Student: The target is a GTA-gp10 family protein from Rhodobacterales: MANKVRGEISAKFDGKEMKLVLSTNSICDLEEKTGLGIQDFLDRFRDTSKLNMSDTRLMFWALMLEDCEDATIKDAGRLIDQLKGREHSIMTEAVLAAFPDAEGEPGK

The starting design is a 70-residue minibinder: SREERFRAFLRLADRRIRENPNEAPDAEEIAREAGFTDEDIERYKFRLYHTLFSLVLLDVQRRLNRRYLQ

In silico complex, binder last:
């Protein structure tokens, strides 16, 4: 079901379904929060040998904003705890939805 | 060997991303295709998911760079 509806990821947070999406507005909010352009922020995840929990929390903070405009950084940390190890898969889905490849020739 | 399985994982993941660039790949499915057992998957779970996320981000960076190619 979900893979045909791009950008509609949801997860339970405190017992309620929460939509998780990177929109233009949430990307801009993330850029303002971090002082980094989105490409520079995403580049911080490239080195798989490093733990990026602060950056992961910032990513989830941005993901929460469309459904909960008053979400805090601490709320994002609690959401990650409730995801029980699914945070990377959710971030993968969210990033692909936010930055789709053109329907043409394969992306490089 | 473990190194062979990780190399197979990388190859299969790259193929999945290339063939279905807008669908999230399933890290555990790819790992099983690469020869990881369920025990191996649980042992290396963080590394498998983090590596897959990094490969997806590499492809996303290429999409963004095409938009701003100089």
């Amino acid at each position: 079901m979900a893979n045909k509806v791009r950008g509609e990821i949801s997860a339970k947070f405190d017992g309620k379904e929460m939509k998780l999406v990177l929109s233009t507005n949430s990307i801009c909010d993330l850029e303002e929060k971090t002082g980094l352009g989105i490409q520079d922020f995403l580049d911080r995840f490239r080195d798989t040998s490093k733990l990026n929990m602060s950056d992961t929390r910032l990513m989830f903070w941005a993901l929460m904003l469309e459904d909960c405009e008053d979400a805090t950084i601490k709320d994002a940390g609690r959401l990650i705890d409730q995801l029980k190890g699914r945070e990377h898969s959710i971030m993968t889905e969210a990033v692909l939805a936010a930055f789709p490849d053109a329907e043409g020739e394969p992306g490089k | 060997s473990r190194e062979e399985r990780f190399r197979a994982f990388l190859r299969l993941a790259d193929r999945r991303i290339r063939e279905n660039p807008n669908e999230a790949p399933d890290a555990e499915e790819i790992a099983r295709e690469a020869g990881f057992t369920d025990e191996d998957i649980e042992r290396y779970k963080f590394r498998l998911y983090h590596t897959l996320f990094s490969l997806v981000l590499l492809d996303v960076q290429r999409r963004l760079n095409r938009r701003y190619l100089q």

Where do they meet?

Tutor: The binder's third helix lies across a largely hydrophobic target surface that includes Leu42, Phe45, Met91, Val95 and Phe99. Around it are the target's polar Gln39, Asp43, Arg46, Thr48, His88 and Asp101, the last also reached by a binder loop. Every structure and outcome here is a prediction, with no experimental measurement behind it. Each variant is compared with the baseline, the best design so far.

Student: Is it true that p.Asn22Asp/p.Glu23Arg/p.Ser54Phe would leave binding unaffected?

Tutor: No, predicted binding drops sharply. Asp22 keeps the loop's hydrogen bond to the backbone of target Asp101, but brings a negative charge near that acid. Arg23 only grazes the target, as glutamate does. Phe54 trades a hydrogen bond to the target's Phe45 backbone for bulk against its Arg46 and Thr48. Charge or crowding could be responsible.

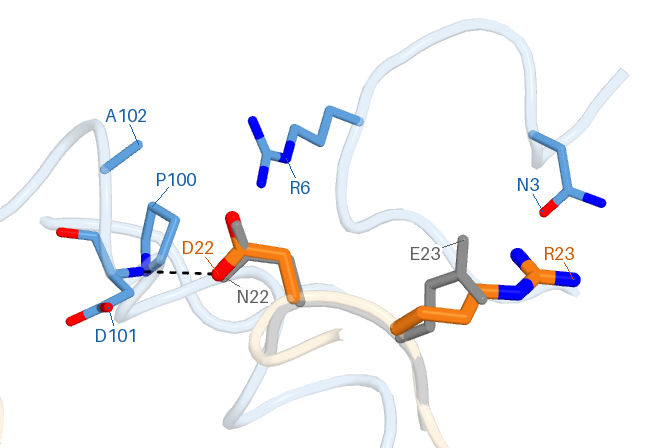
Changes p.Asn22Asp/p.Glu23Arg near target Pro100 and Asp101, with old side chains gray, new ones orange and target residues blue. Throughout, dashed lines are the polar contacts of just the one model drawn; the description keeps to bonds found in a majority of the models.

Student: Would p.Val60Thr/p.Leu64Met/p.Arg66Leu outcompete the baseline?

Tutor: No, it would plausibly lose badly, and the model cannot place it reliably. In the baseline, Val60 and Leu64 cover target Phe99, while Arg66 forms a salt bridge with target Asp101. A hydroxyl on that greasy patch and the missing charge are both suspects.

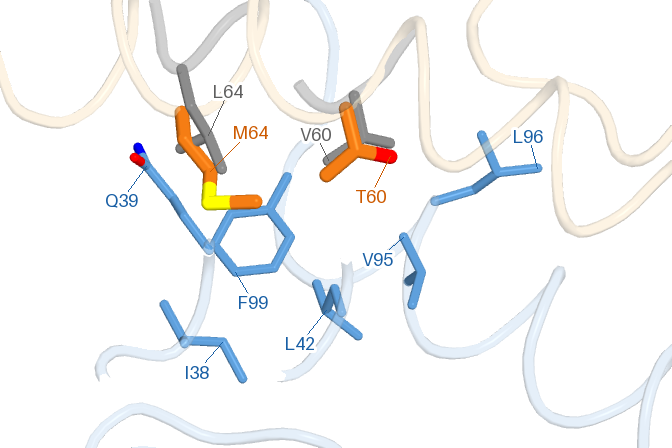
Changes p.Val60Thr/p.Leu64Met near target Gln39, Val95 and Phe99.

Student: Tell me whether p.Gln61Thr improves affinity.

Tutor: No, predicted affinity is steady, so the baseline stays. Gln61 hydrogen-bonds to the side chain and backbone of target Gln39, whereas threonine rests against target Leu42 and Asp43. Binder His50 and Ser54 also gain contacts, which may compensate.

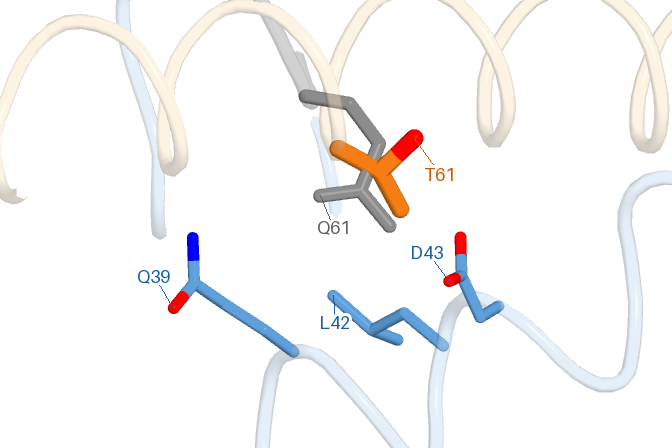
Change p.Gln61Thr beside target Gln39, Leu42 and Asp43.

Student: Assume p.Ser54Ala is introduced. Is binding predicted to drop?

Tutor: No, it's predicted to rise, and this becomes the baseline. Alanine gives up serine's hydrogen bond to the target's Phe45 backbone and only brushes that region, so the contacts don't explain the gain. Perhaps it helps because alanine favors a helix and has no hydroxyl to strip of water.

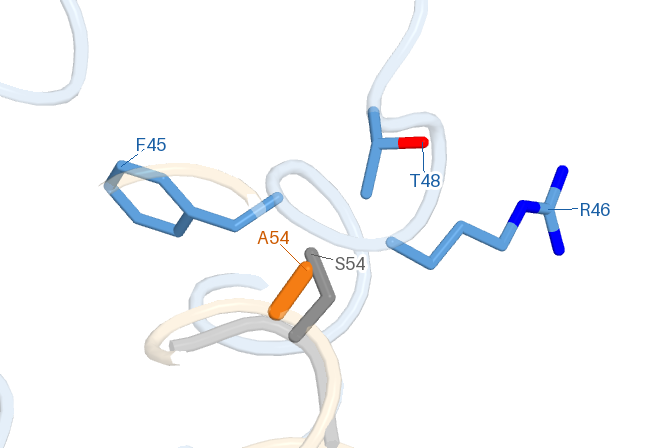
Change p.Ser54Ala facing target Phe45, Arg46 and Thr48.

Student: Would p.Asn22Gly/p.Ala54Ile/p.Arg66Glu leave binding as it is?

Tutor: No, predicted binding falls steeply. Gly22 loses the loop's hold on target Pro100 and Asp101, and Glu66 loses the salt bridge to that same aspartate. Ile54 presses on target Phe45 and Thr48, while binder Gln61 loses part of its grip. Releasing Asp101 at two points looks costly, though the larger residue at 54 may contribute.

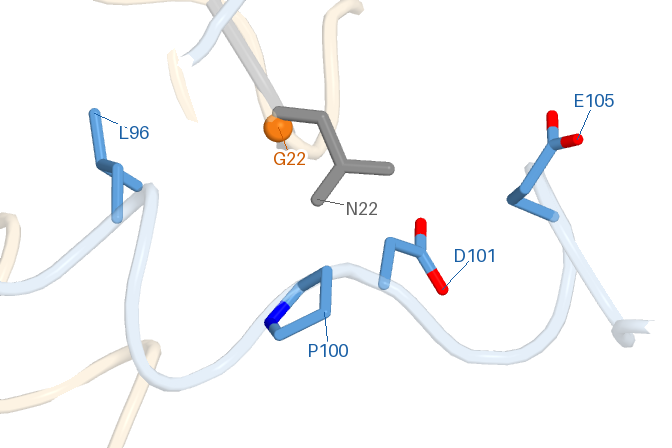
Change p.Asn22Gly near target Leu96, Pro100 and Asp101.

Student: Would p.Asn65His beat the baseline in a contest for the target?

Tutor: Plausibly not; they look evenly matched, and Asn65 stays. Asparagine hydrogen-bonds to target Gln39, which histidine hardly reaches, and binder Gln61 loses a bond to it too. These bonds at the edge of the site seem to count for little.

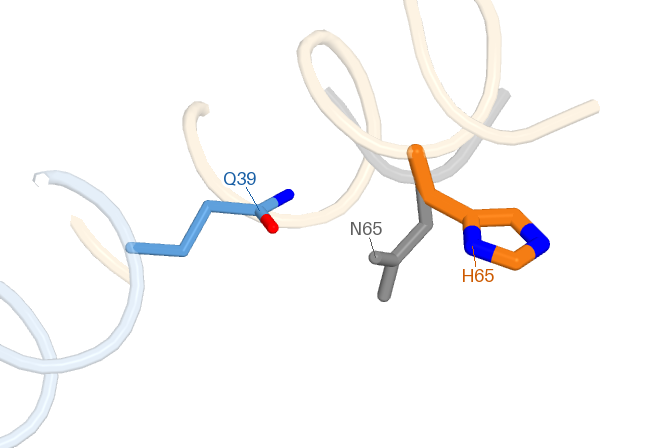
Change p.Asn65His beside target Gln39.

Student: Does p.Phe46Tyr/p.Gln61Asn/p.Arg63Lys improve affinity?

Tutor: No, predicted affinity drops. Tyr46 keeps phenylalanine's contacts with target Leu51 and His88. The shorter Asn61 bonds to target Gln39 but no longer to its backbone. Lys63 preserves the hydrogen bond to the target's Phe99 backbone and pairs with Asp101, while binder Arg66 loses that pairing. The salt bridge thus only moves, and no single change can be blamed.

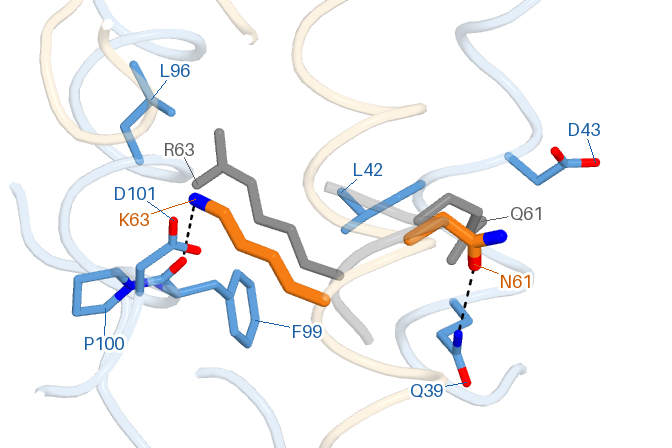
Changes p.Gln61Asn/p.Arg63Lys near target Gln39, Phe99 and Asp101.

Student: Suppose we have p.Glu23Trp/p.Val56Trp/p.Leu64Asn. Is binding predicted to drop?

Tutor: Yes, heavily, and no dependable bound arrangement emerges. In the baseline, Glu23 is peripheral, Val56 sits against target Thr92 and Leu96, and Leu64 covers target Phe99. Tryptophan may not fit valine's space, and asparagine is probably a poor partner for an aromatic patch.

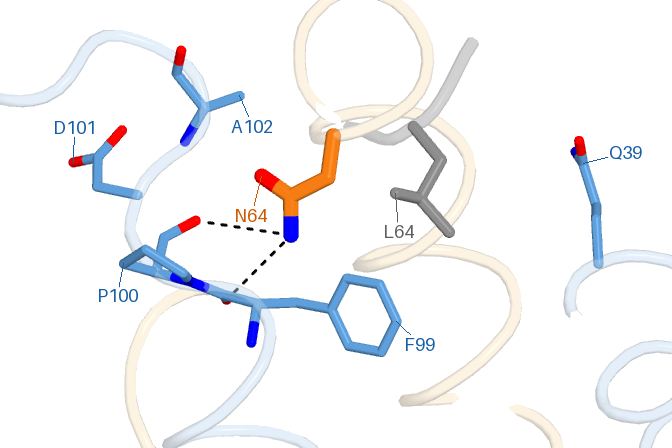
Change p.Leu64Asn near target Gln39 and Phe99.

Student: Is it true that p.Phe46Tyr/p.His50Leu/p.Gln61Leu makes no difference to binding?

Tutor: No, predicted binding is far weaker, again with no trustworthy placement. Tyr46 adds just a hydroxyl, but the leucines replace polar residues facing target Thr48, His88 and Gln39. They may suit those polar surroundings poorly, though there are no new contacts to check.

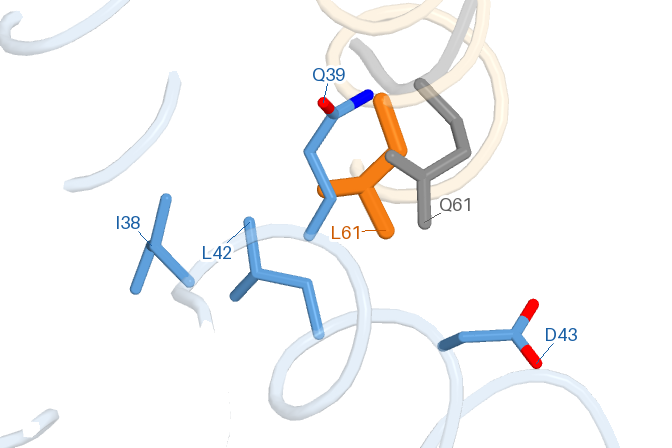
Change p.Gln61Leu, overlaid on the baseline's pose, near target Gln39, Leu42 and Asp43.

Student: Would p.Tyr49His outcompete the baseline?

Tutor: Plausibly not; the prediction is a tie, so it isn't adopted. Tyrosine leans on target Ser89, while the smaller histidine skims that residue and His88. Binder Ala24 regains a contact with target Glu93. Tyrosine's contact appears dispensable.

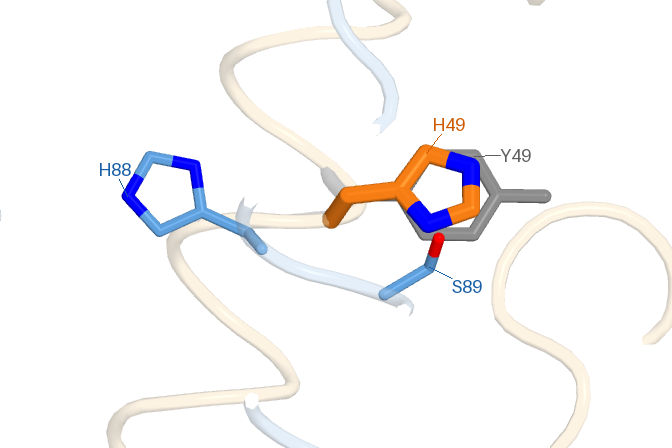
Change p.Tyr49His beside target His88 and Ser89.

Student: I'd like to know whether p.Phe53Leu/p.Gln61Leu/p.Leu64Tyr raises affinity.

Tutor: No, predicted affinity falls. Phe53 reaches five target residues, Phe45, His88, Met91, Thr92 and Val95, and leucine loses Phe45 and Val95. Leu61 cannot hydrogen-bond to target Gln39, while Tyr64 keeps the old partners. An underfilled hydrophobic center is a likely cause, although it isn't tested alone.

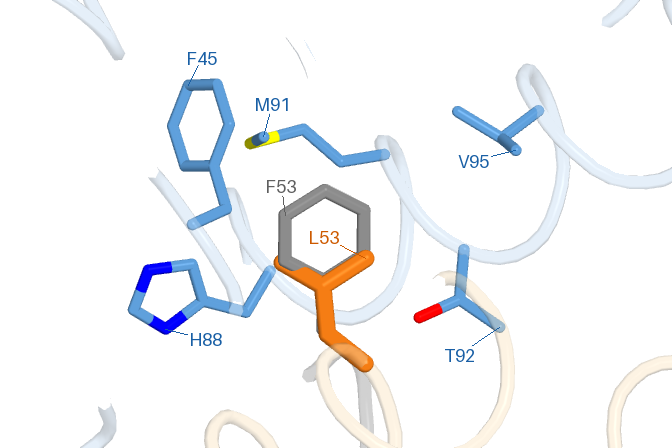
Change p.Phe53Leu among target Phe45, His88, Met91, Thr92 and Val95.

Student: Assume p.Phe46Tyr/p.Tyr49His/p.Leu64Ile is introduced. Should predicted binding drop?

Tutor: No, it's predicted to rise, and all three enter the baseline. Tyr46 still meets target Leu51 and His88, His49 moves from target Ser89 to His88, and Ile64 keeps a hydrophobic side chain on target Phe99. Binder His50 gains a hydrogen bond to the target's Phe45 backbone, but that also appears in two losing variants. Since p.Tyr49His alone is neutral, the gain presumably needs at least one of the others.

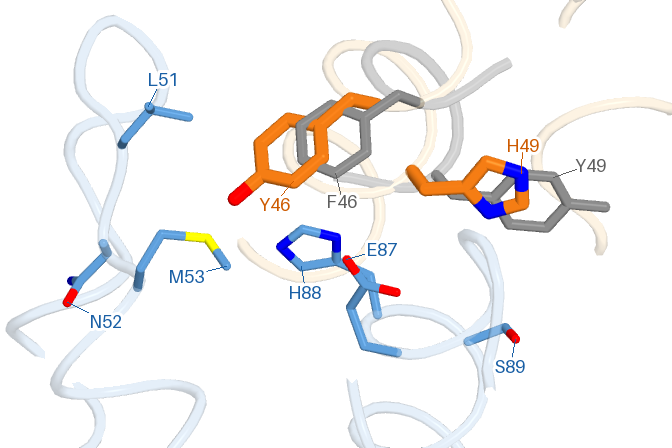
Changes p.Phe46Tyr/p.Tyr49His near target Leu51, His88 and Ser89.

Student: Would binding be unaffected by p.Leu57Glu?

Tutor: No, predicted binding drops. Leu57 nestles among target Leu42, Phe45 and Val95, and glutamate keeps only Leu42. It gains a salt bridge with target Arg46 and a hydrogen bond to the Asp43 backbone, but sits near that aspartate's negative charge. The polar gains apparently don't repay the lost hydrophobic contact.

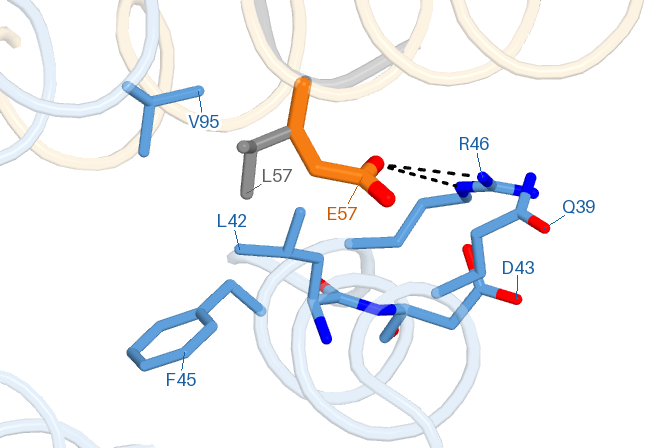
Change p.Leu57Glu among target Leu42, Asp43, Phe45, Arg46 and Val95.

Student: Would p.Gln61Tyr win against the baseline?

Tutor: No, it would plausibly lose. Tyrosine still touches target Gln39 but makes neither of glutamine's hydrogen bonds. Threonine also gives them up, without a predicted penalty, so the trouble may be a large ring offering nothing in return.

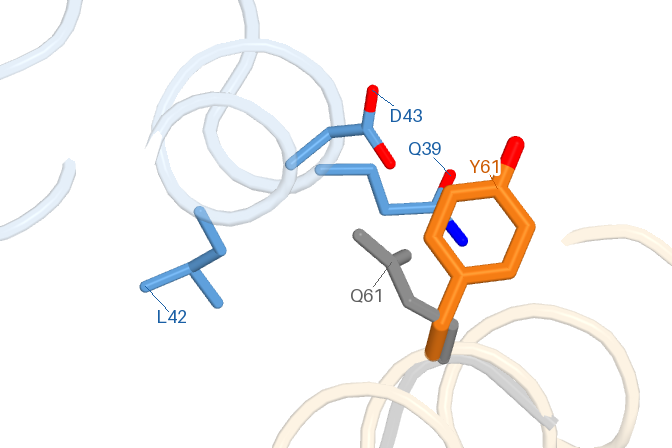
Change p.Gln61Tyr beside target Gln39, Leu42 and Asp43.

Student: Tell me whether p.Ala54Glu/p.Leu57Arg/p.Leu69Glu improves affinity.

Tutor: No, predicted affinity declines. Arg57 pairs with target Asp43 but approaches the positive Arg46 and abandons Phe45 and Val95. Glu54 lies against target Arg46 and Thr48, and Glu69 loses a faint contact with target Gln39. Blame is shared, but the result fits the idea that either charge at 57 meets a like-charged neighbor and uncovers the hydrophobic patch.

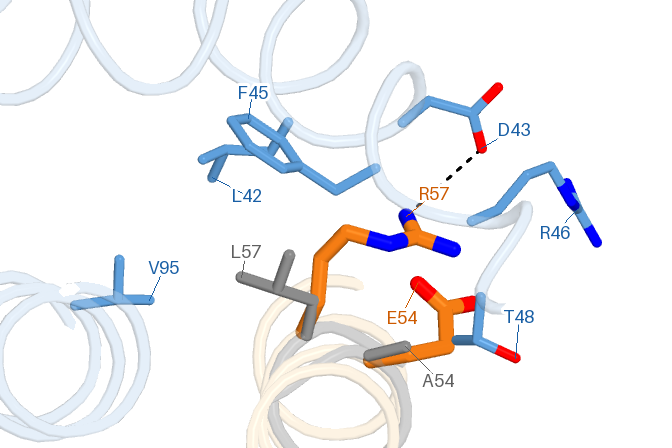
Changes p.Ala54Glu/p.Leu57Arg near target Asp43, Phe45, Arg46 and Thr48.

Student: With p.Ala24Asp/p.Leu57Phe/p.Arg66Lys, is binding predicted to drop?

Tutor: Yes, by a wide margin. Asp24 puts a negative charge beside target Glu93, and Lys66 pairs with target Glu103 instead of Asp101. Phe57 keeps leucine's partners and adds target Met59, yet binder Asn22, His49 and His50 each lose a contact. Repulsion or a ring that nudges the helix could explain it.

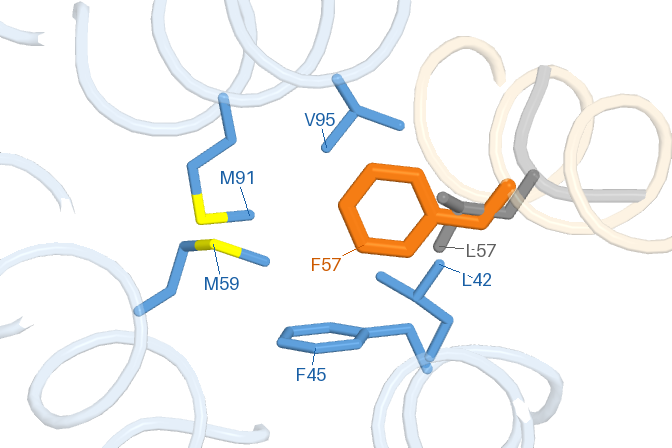
Change p.Leu57Phe among target Leu42, Phe45, Met59 and Val95.

Student: Is it true that p.Asn20Arg/p.His50Ala/p.Thr51Ser would leave binding unaffected?

Tutor: No, predicted binding rises, and all three are kept. Position 20 has no lasting target contact before or after. Ala50 still touches target His88 but gives up Thr48 and the hydrogen bond to the Phe45 backbone. Ser51 hydrogen-bonds to target Thr48, which threonine only grazes. Smaller side chains may let the helix settle closer, though no change can claim the credit alone.

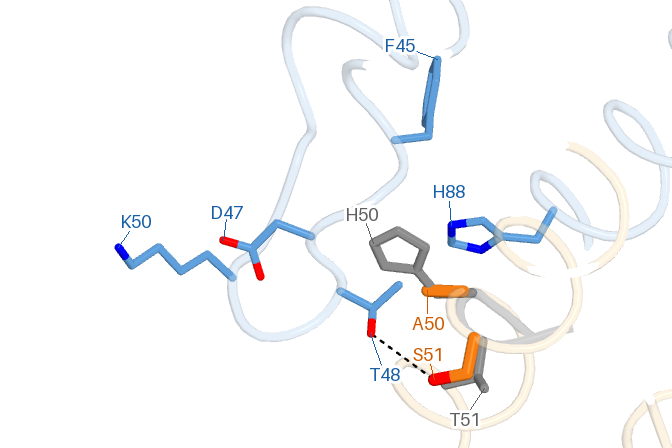
Changes p.His50Ala/p.Thr51Ser near target Phe45, Thr48 and His88.

Student: Which design comes out best overall?

Tutor: That last one, which carries p.Asn20Arg/p.Phe46Tyr/p.Tyr49His/p.His50Ala/p.Thr51Ser/p.Ser54Ala/p.Leu64Ile. It is predicted to bind far better than the start, with a confidently modelled interface: SREERFRAFLRLADRRIRERPNEAPDAEEIAREAGFTDEDIERYKYRLHASLFALVLLDVQRRINRRYLQ

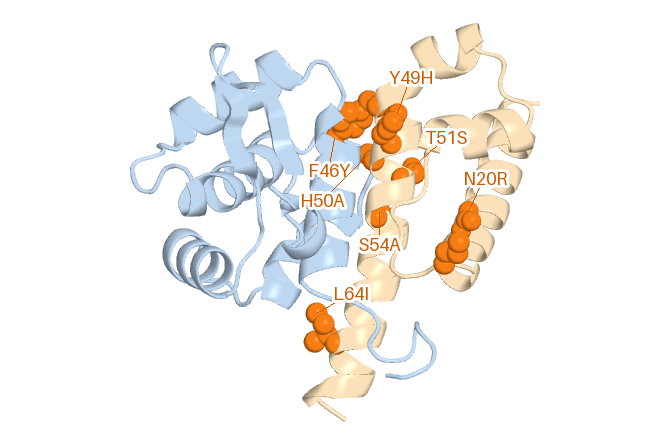
The final complex, with the target pale blue, the binder pale orange and side chains that differ from the start as orange spheres.

Student: So what does this target want from a binder?

Tutor: The predictions favor a hydrophobic stripe along one helix. Binder Phe53 and Leu57 cover target Phe45 and Val95, Val56 meets Thr92 and Leu96, and Val60 and Ile64 cover Phe99. Where the helix passes target Phe45 and Thr48, they favor small residues: Ala54 on its own evidence, and Ala50 and Ser51 as part of a group.

Around that stripe, the favored design sets Tyr46 and His49 against target His88, with Tyr46 also bonding to the target's Asn52 backbone. Binder Gln61 and Asn65 hydrogen-bond to target Gln39, although threonine at 61 or histidine at 65 does about as well. Binder Asn22 and Arg63 hold the backbone of the target loop from Phe99 to Asp101.

The predictions argue against glutamate at 57, even with a salt bridge, and tyrosine at 61. Less certainly, because these changes come in groups, they also disfavor arginine at 57, bulk at 54 or 56, a smaller residue at 53, polar residues at 60 or 64, and acids near target Glu93 or Asp101.